Student: How does an antibody grip a site where exposed hydrophobic side chains lie among acidic and basic ones? The target is a DUF551 domain-containing protein from Mesorhizobium.

Target sequence: MWNPIASAPYGRSLEVAVIDDDGLHTLIFPCEKGREGWKNATNGARVDIRPTHWRDWEPKNKQPG

Starting antibody Fv: VH: QVQLVQSGAEVKKPGSSVKVSCKASGYTSPLHDANWVRQAPGQGLEWIGQILSGFRLRNYNAKFQGRVTITVDKSTTTAYMELSSLRSEDTAVYFCAGLNKETYTYGFGYWGQGTTVTVSS VL: DIQMTQSPSSLSASVGDRVTITCKASQDINSSLAWYQQKPGKAPKFLIYYASNLGWGVPDRFSGSGSGTDFTLTISSLQPEDFATYFCQQLYSVPLTFGQGTKLEIK

Co-folded model of the target and the binder:
Amino acid sequence: MWNPIASAPYGRSLEVAVIDDDGLHTLIFPCEKGREGWKNATNGARVDIRPTHWRDWEPKNKQPG
Amino acid sequence: QVQLVQSGAEVKKPGSSVKVSCKASGYTSPLHDANWVRQAPGQGLEWIGQILSGFRLRNYNAKFQGRVTITVDKSTTTAYMELSSLRSEDTAVYFCAGLNKETYTYGFGYWGQGTTVTVSS
Amino acid sequence: DIQMTQSPSSLSASVGDRVTITCKASQDINSSLAWYQQKPGKAPKFLIYYASNLGWGVPDRFSGSGSGTDFTLTISSLQPEDFATYFCQQLYSVPLTFGQGTKLEIK
Repeated sequence: MWNPIASAPYGRSLEVAVIDDDGLHTLIFPCEKGREGWKNATNGARVDIRPTHWRDWEPKNKQPG
Repeated sequence: QVQLVQSGAEVKKPGSSVKVSCKASGYTSPLHDANWVRQAPGQGLEWIGQILSGFRLRNYNAKFQGRVTITVDKSTTTAYMELSSLRSEDTAVYFCAGLNKETYTYGFGYWGQGTTVTVSS
Repeated sequence: DIQMTQSPSSLSASVGDRVTITCKASQDINSSLAWYQQKPGKAPKFLIYYASNLGWGVPDRFSGSGSGTDFTLTISSLQPEDFATYFCQQLYSVPLTFGQGTKLEIK
């Protein structure tokens, strides 16, 4: 379940997405919403992104196939 | 399933530019999240950069900053890497690569066949 | 940038041997590490993701382990088709750097 970005909490590891006419676009790293914009939650680096949706970060440890 | 097919070999003069194409078939996600990697003769793999087009992000290895442009044409399902101001040390095989997001893998699961670029006078 | 250092740079082994290749990151990368196999004239082939998970169709004689800074690729019983060059890659942060490679040769 994807939530609209306006409801994204601060200070928590999130999976962020852009949902547009081409489909769902995700990142391979968790992001954190900060007062000064978005950060890569694994290393603290600022990322200049405009996500449209969010959900809680779940480590992707799923076996192929 | 997913295939990445690259443009043919190029021979270039120093100071010129090269634009390598990478066409995805049967799958559009690698096109939006394209990575480029090169390998000089007898050398290891070197990440050049990526485009995350849904996020409007381009990340380049600082070594190539100012000389490389990575783009995507969604209408033809093709990614491009253009490298300008070529030097002899840019002689390499250039690969496009993409993540396998269908299976939540954290690695380049899809690779093009490579494009040899030779820079010589 | 995160530097990835592989050891050894090359090794010779016989069919049936157990082979271990290591990869060391210059900083903690959690488990965001992949391994690839490359044969001459070919594109790299994906082997291992997230340090320890086998890629689709990869034989189970390949295994990966480690987290943080120290990682290992193991081939439990070397086969003739396993003679190749092996690369690790961190996917923790850009630039998504590779190790320098380990060439595995037939003894």

Tutor: It has to cover nonpolar surface without leaving buried charges unpaired. All the structures and outcomes we discuss are computed from models of the interface, not measured. Numbering runs sequentially along each chain. Binder residues carry VH or VL, and the others are the target's. Each candidate is built on the template, the best design so far.

Student: What happens with VH H32R and VH L52D?

Tutor: VH H32, in CDR-H1, rests on D22 and H25, while VH L52, in CDR-H2, grazes L27. Predicted binding is far weaker. No reliable pose emerges, but arginine may fit the histidine's space poorly, and aspartate may be costly beside a leucine.

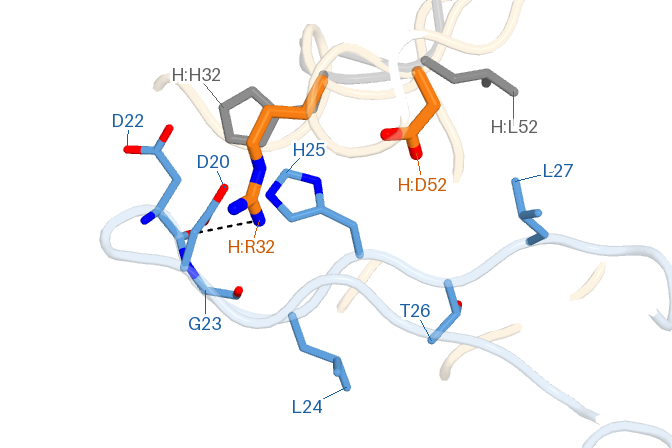
VH H32R and VH L52D near target D22, H25 and L27, with old side chains gray, new ones orange and target residues blue. Throughout, dashed lines are the polar contacts of just the one model drawn; the text counts only contacts that most of the models share.

Student: And VH L99Q with VL Y49L?

Tutor: VH L99, in CDR-H3, brushes I28. The framework residue VL Y49 hydrogen-bonds to the K62 backbone and lies against P64. This candidate scores level with the template, which stays. The glutamine only skims T26 and I28, and the new leucine loses the tyrosine's contacts, suggesting they are dispensable here.

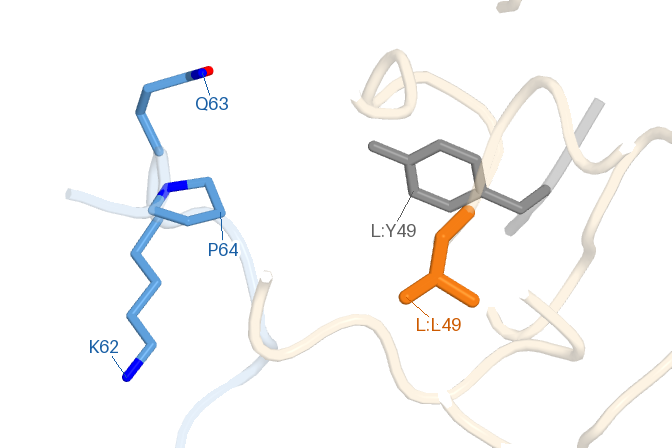
VL Y49L beside target K62, Q63 and P64.

Student: What about VH G54Y and VH Y104L?

Tutor: VH G54 lightly touches V18 and H25, and VH Y104 has no steady partner. Predicted affinity decreases sharply. Without a trustworthy pose, I can only suspect that a ring crowds the space where glycine fits.

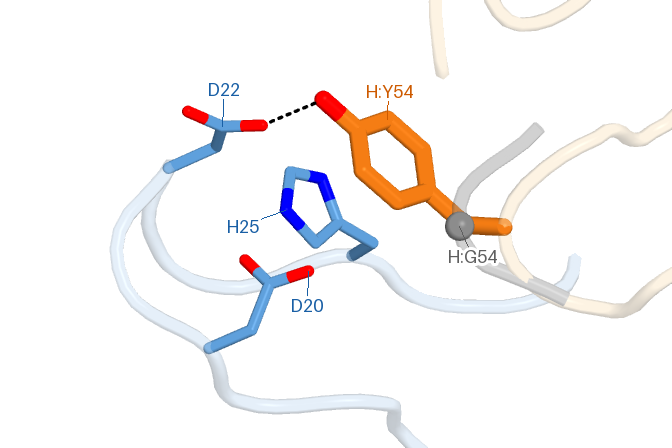
VH G54Y beside target D20, D22 and H25.

Student: Suppose we take VL N53D, L54F and L91K.

Tutor: In CDR-L2, VL N53 grazes N61 and Q63, and VL L54 makes no lasting contact. VL L91, in CDR-L3, sits against I28. The candidate scores below the template. Its placement is uncertain, though a charge against hydrophobic I28 is a plausible cost.

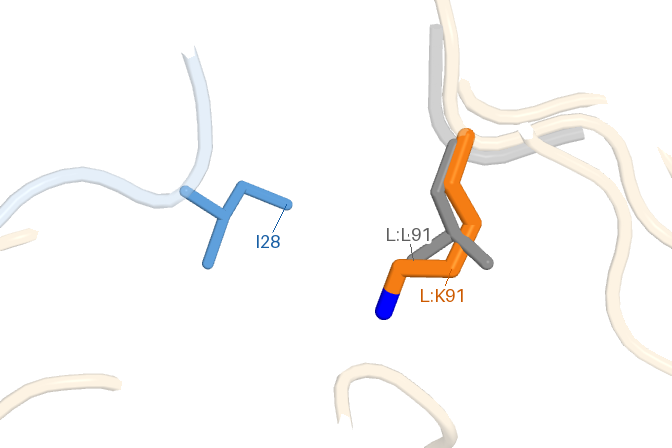
VL L91K, overlaid on the template's pose, beside target I28.

Student: How do VH Y104K, VL S31N and VL S32W fare?

Tutor: None of the old residues steadily touches the target. Predicted binding is stronger, and this becomes the template. VH K104 forms salt bridges with E15 and E58, despite nearby R55. In CDR-L1, VL W32 covers F29, P30 and T42, while VL N31 stays free. The pose shifts, bringing VH L52 onto L27, VH K101 onto I28 and VH Y106 onto W57, and parting VH L57 from I49 and VL L91 from I28. Both charge pairing and nonpolar burial could contribute.

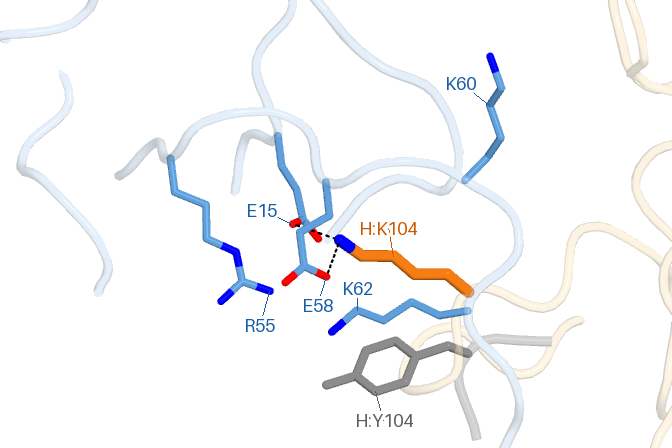
VH Y104K among target E15, R55, E58, K60 and K62.

Student: What of VH G54Y, VH K101L and VL W32S?

Tutor: VH G54 still brushes V18 and H25. VH K101 bonds to the T26 backbone and touches I28, and VL W32 lies over F29, P30 and T42. This scores far below the template, with no dependable pose. Losing the tryptophan probably hurts, and both candidates carrying VH G54Y fare badly, though neither isolates it.

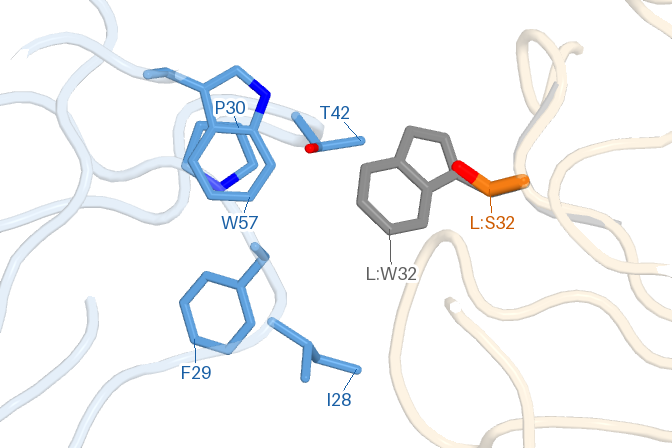
VL W32S, overlaid on the template's pose, near target F29, P30 and T42.

Student: And VH L31K, VH Y106P and VL S93D?

Tutor: VH L31 has no stable contact, VH Y106 leans on I28 and W57, and VL S93 just reaches N43. Predicted affinity increases, so all three carry forward. VL D93 hydrogen-bonds to N43, whose amide suits a carboxylate. VH K31 stays free, VH P106 only grazes I28, and VH L52 and VH K101 loosen from L27 and I28. The new bond may help, and proline may stiffen CDR-H3, but the contacts explain the gain only partly.

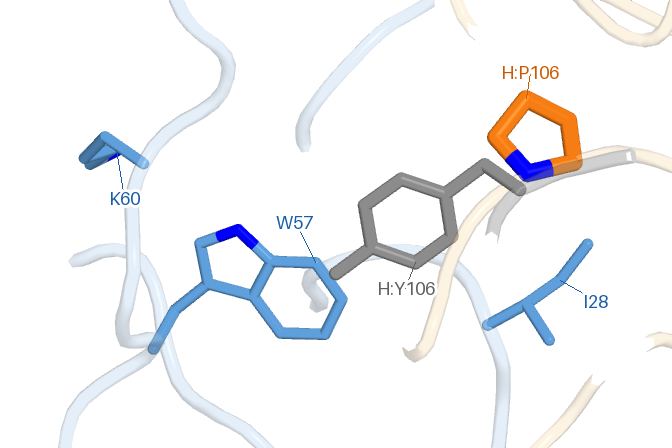
VH Y106P near target I28, W57 and K60.

Student: What comes of VH L52V, L99G and T105A with VL N53L?

Tutor: VH L99 now presses on I28. The rest touch lightly: VH L52 on L27, VH T105 on I28 and VL N53 on K62. Predicted binding is much weaker. Glycine gives up I28, while VH V52, VH A105 and VL L53 merely skim L27, P64 and N61, respectively. Uncovering I28 seems the likeliest cost.

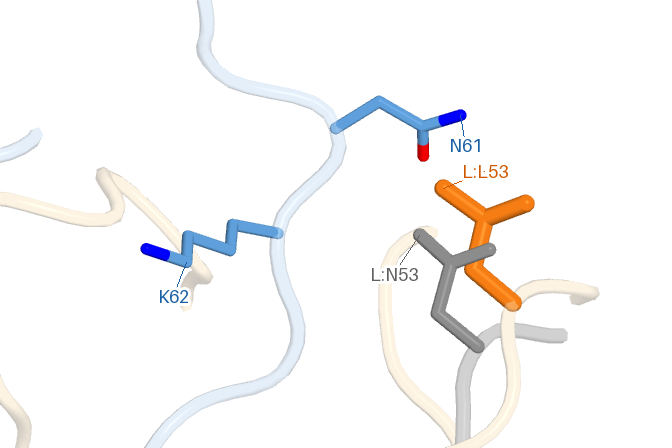
VL N53L beside target N61 and K62.

Student: How about VH S29I, L99I and K101T with VL N30K?

Tutor: Of these, only VH L99 has a steady contact in this template, with I28. The candidate scores above the template and replaces it. VH I99 keeps that contact, and VH T101 joins it on I28 while bonding to T26 through its own backbone. VL K30 hydrogen-bonds to the T42 backbone, VL W32 trades P30 for I28, and VH I29 finds no partner. Closer enclosure of I28 and the added bonds may share the credit.

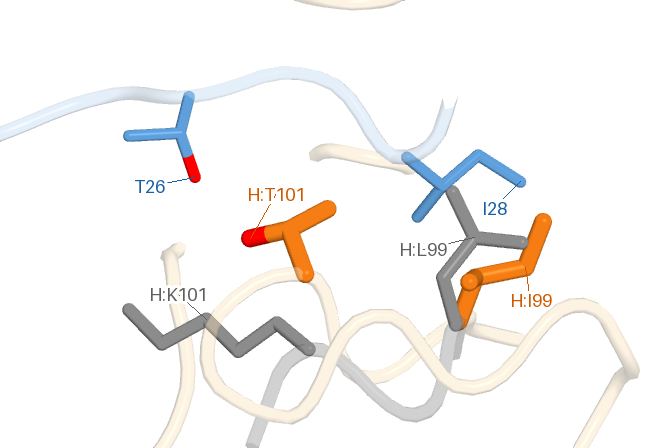
VH K101T and VH L99I beside target T26 and I28.

Student: What do VH L52Y and VL S52D do?

Tutor: VH L52 only brushes L27, and VL S52 holds nothing. Predicted affinity increases, and both substitutions enter the template. VH Y52 lies against L27 and F29, while VL D52 remains unengaged. VH T101 now bonds to T26 through its side chain and touches L27, and VH P106 settles on I28 as VL W32 leaves it. The larger ring probably spans hydrophobic surface that leucine hardly reaches, though it is not tested alone.

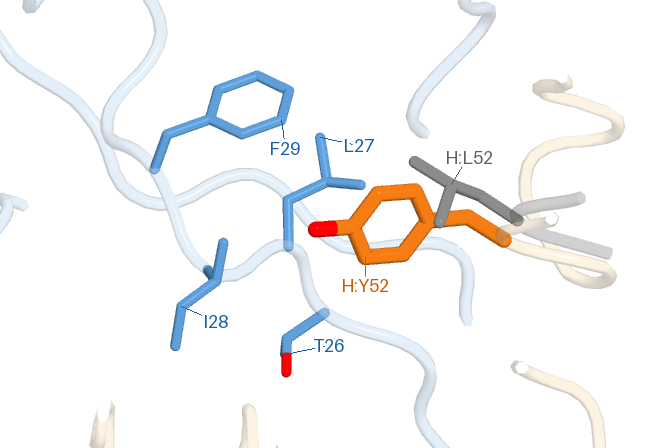
VH L52Y beside target T26, L27, I28 and F29.

Student: Consider VL Y49Q, Y50K, N53G and L54G.

Tutor: These face the target's C-terminal stretch. VL Y49 holds the K62 backbone and P64, VL Y50 meets K60, VL N53 meets N61, and VL L54 skims Q63 and P64. Predicted binding is weaker. None of the replacements keeps a steady contact, and VH T101 loses T26 and L27. This VL surface may collectively support the pose, even though replacing VL Y49 is tolerated earlier.

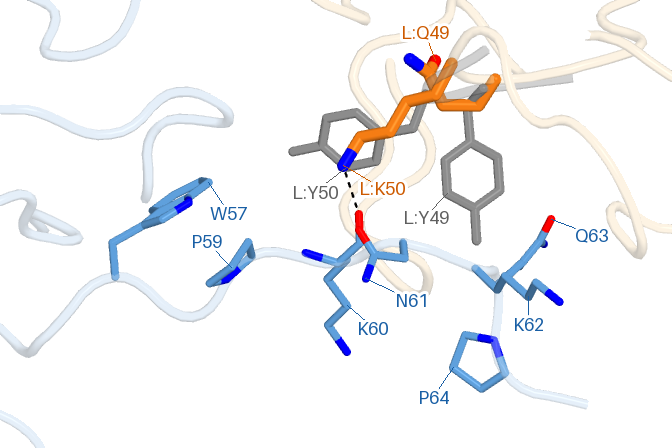
VL Y49Q and VL Y50K near target K60, N61, K62 and P64.

Student: And VH L57T, VH P106T and VL L54F?

Tutor: VH L57 is back against I49, VH P106 rests on I28, and VL L54 grazes Q63 and P64. This one scores below the template. In a shifted pose, VH T57 bonds to the D48 backbone, VH T106 retains I28, and VL F54 is unengaged. VH H32 loses D22, and VH T101 loses L27. A polar bond may not repay the lost hydrophobic contact.

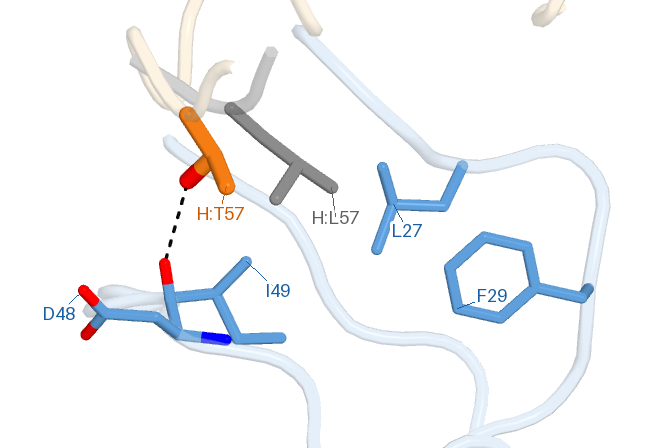
VH L57T near target L27, F29, D48 and I49.

Student: What follows from VH F55I, T103Y and K104Y?

Tutor: VH F55 nestles among V16, A17, V18, H25, T26, L27, I49 and P51. VH T103 brushes K60, and VH K104 pairs with E15 while lying along W57, E58 and K60. Predicted affinity decreases greatly. Isoleucine misses V16, A17 and P51. VH Y104 offers E15 a hydrogen bond in place of the salt bridge, and VH Y103 reaches P64. An underfilled pocket and a lost charge pair could both matter.

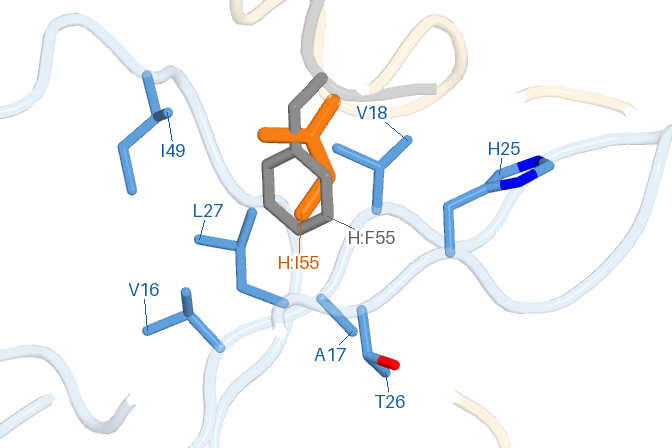
VH F55I among target V16, A17, V18, H25, L27 and I49.

Student: What about VH L57R, VH K104W and VL D93Q?

Tutor: VH L57 touches I49, VH K104 has its salt bridge to E15, and VL D93 bonds to N43. Predicted binding is weaker. The pose moves, and arginine lies against D48 and I49. Tryptophan touches I28, W57, P59 and K62, with hydrogen bonds to I28 and N61, but glutamine scarcely reaches N43. The added contacts apparently cannot make up for the lost E15 and N43 pairings.

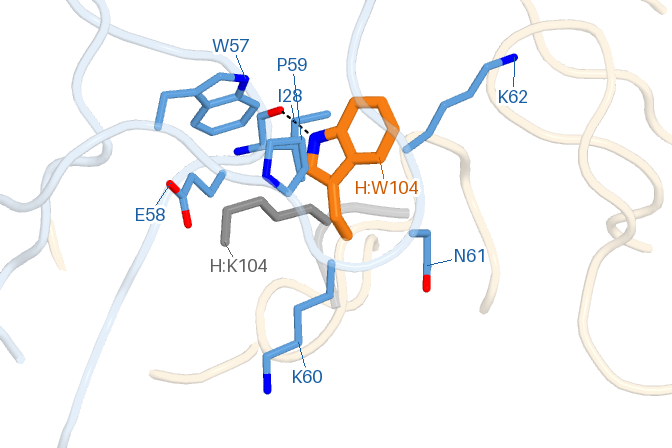
VH K104W near target I28, W57, P59, N61 and K62.

Student: And VH F55T, L57Y and K104Y?

Tutor: VH F55 fills its pocket, VH L57 borders it at I49, and VH K104 pairs with E15. The candidate scores far below the template. In the altered pose, threonine keeps only V18 and H25, and VH Y104 only K60. VH Y57 finds L27, F29 and V47, which seemingly cannot offset an emptier pocket and a missing salt bridge.

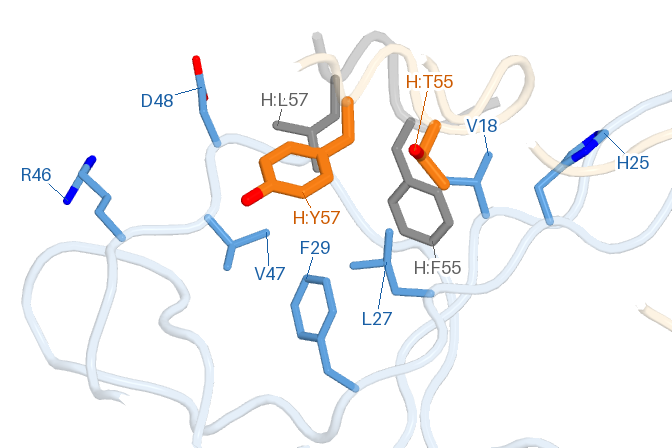
VH F55T and VH L57Y near target V18, H25, L27, F29 and V47.

Student: How does VH Y52W with VL Y50R compare?

Tutor: VH Y52 covers L27 and F29, and VL Y50 rests on K60. Predicted affinity is essentially unchanged, so the template stays. The pose shifts, with tryptophan on L27 and I28 and arginine just brushing Q63 and P64. Either aromatic ring seems acceptable on this hydrophobic stretch.

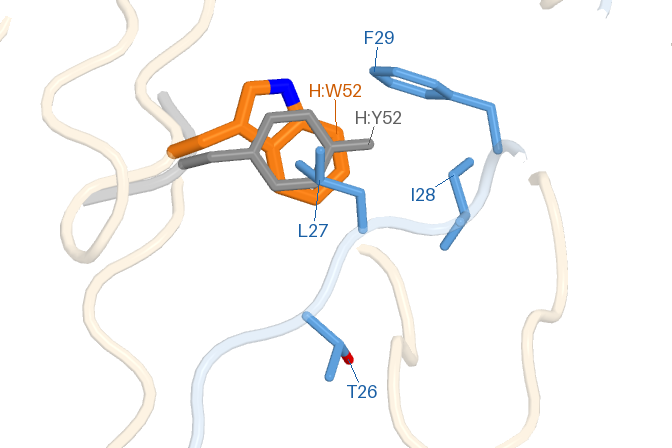
VH Y52W beside target T26, L27, I28 and F29.

Student: And VH Y52W together with VH I99K and T101W?

Tutor: VH Y52 lies on L27 and F29, and VH I99 on I28. VH T101 bonds to T26 and touches L27 and I28. Predicted binding is far weaker. VH W52 covers L27 through F29, but VH K99 brings a charge against I28, VH W101 lacks the T26 bond, and VH K104 loosens from E15 and W57. Since VH Y52W is tolerated in the previous candidate, the other two substitutions are the likelier causes.

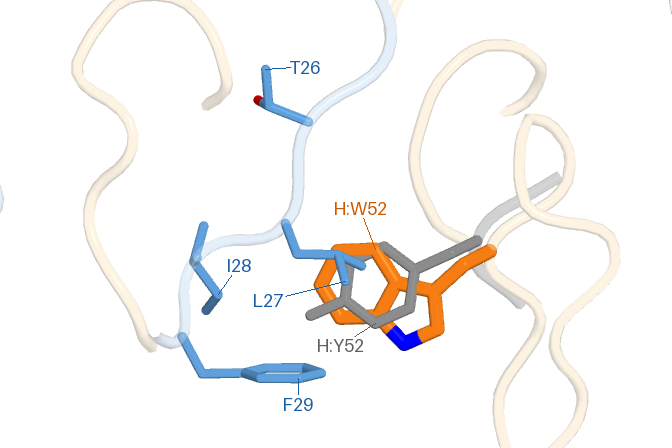
VH Y52W in this candidate, with target T26 through F29.

Student: Which design comes out best overall?

Tutor: The one completed by VH L52Y and VL S52D. It scores far above the start, and its interface is predicted with confidence. It carries VH S29I, L31K, L52Y, L99I, K101T, Y104K and Y106P, with VL N30K, S31N, S32W, S52D and S93D.

Its sequence: VH: QVQLVQSGAEVKKPGSSVKVSCKASGYTIPKHDANWVRQAPGQGLEWIGQIYSGFRLRNYNAKFQGRVTITVDKSTTTAYMELSSLRSEDTAVYFCAGINTETKTPGFGYWGQGTTVTVSS VL: DIQMTQSPSSLSASVGDRVTITCKASQDIKNWLAWYQQKPGKAPKFLIYYADNLGWGVPDRFSGSGSGTDFTLTISSLQPEDFATYFCQQLYDVPLTFGQGTKLEIK

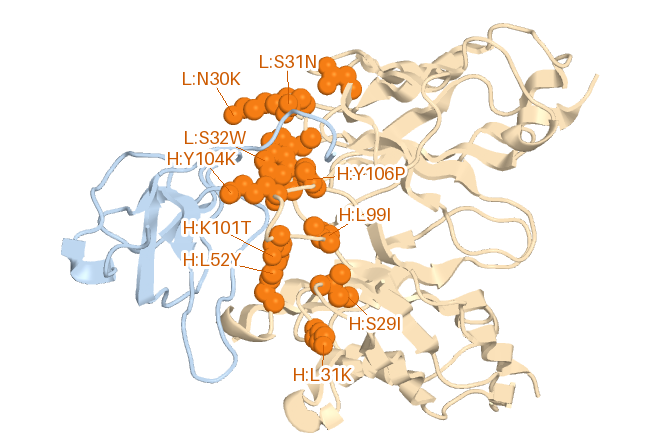
The whole final complex, with the target pale blue, the binder pale orange and side chains that differ from the start as orange spheres.

Student: So what does this target want from a binder?

Tutor: The predictions favor aromatic cover for its hydrophobic center: VH F55 in the pocket lined by V18, L27 and I49, tyrosine or tryptophan at VH 52 over L27, and VL W32 on F29, P30 and T42. Around I28 they favor compact, uncharged side chains such as VH I99, VH P106 and VH T101, which also bonds to T26.

At the rim they favor matched polar partners: VH K104 with E15, VL D93 with N43, and VL K30 with the T42 backbone. The best design also retains VH H32 against D22 and H25, the VH K74 salt bridge to D22, and VL Y49, Y50 and N53 along the C-terminal stretch.

Candidates score lower when they shrink VH F55, put tyrosine at VH 54, swap VH K104 for an aromatic residue, place lysine at VH 99 or VL 91, or strip the contacts around CDR-L2 together. Because the substitutions come in groups, each of these preferences remains an inference.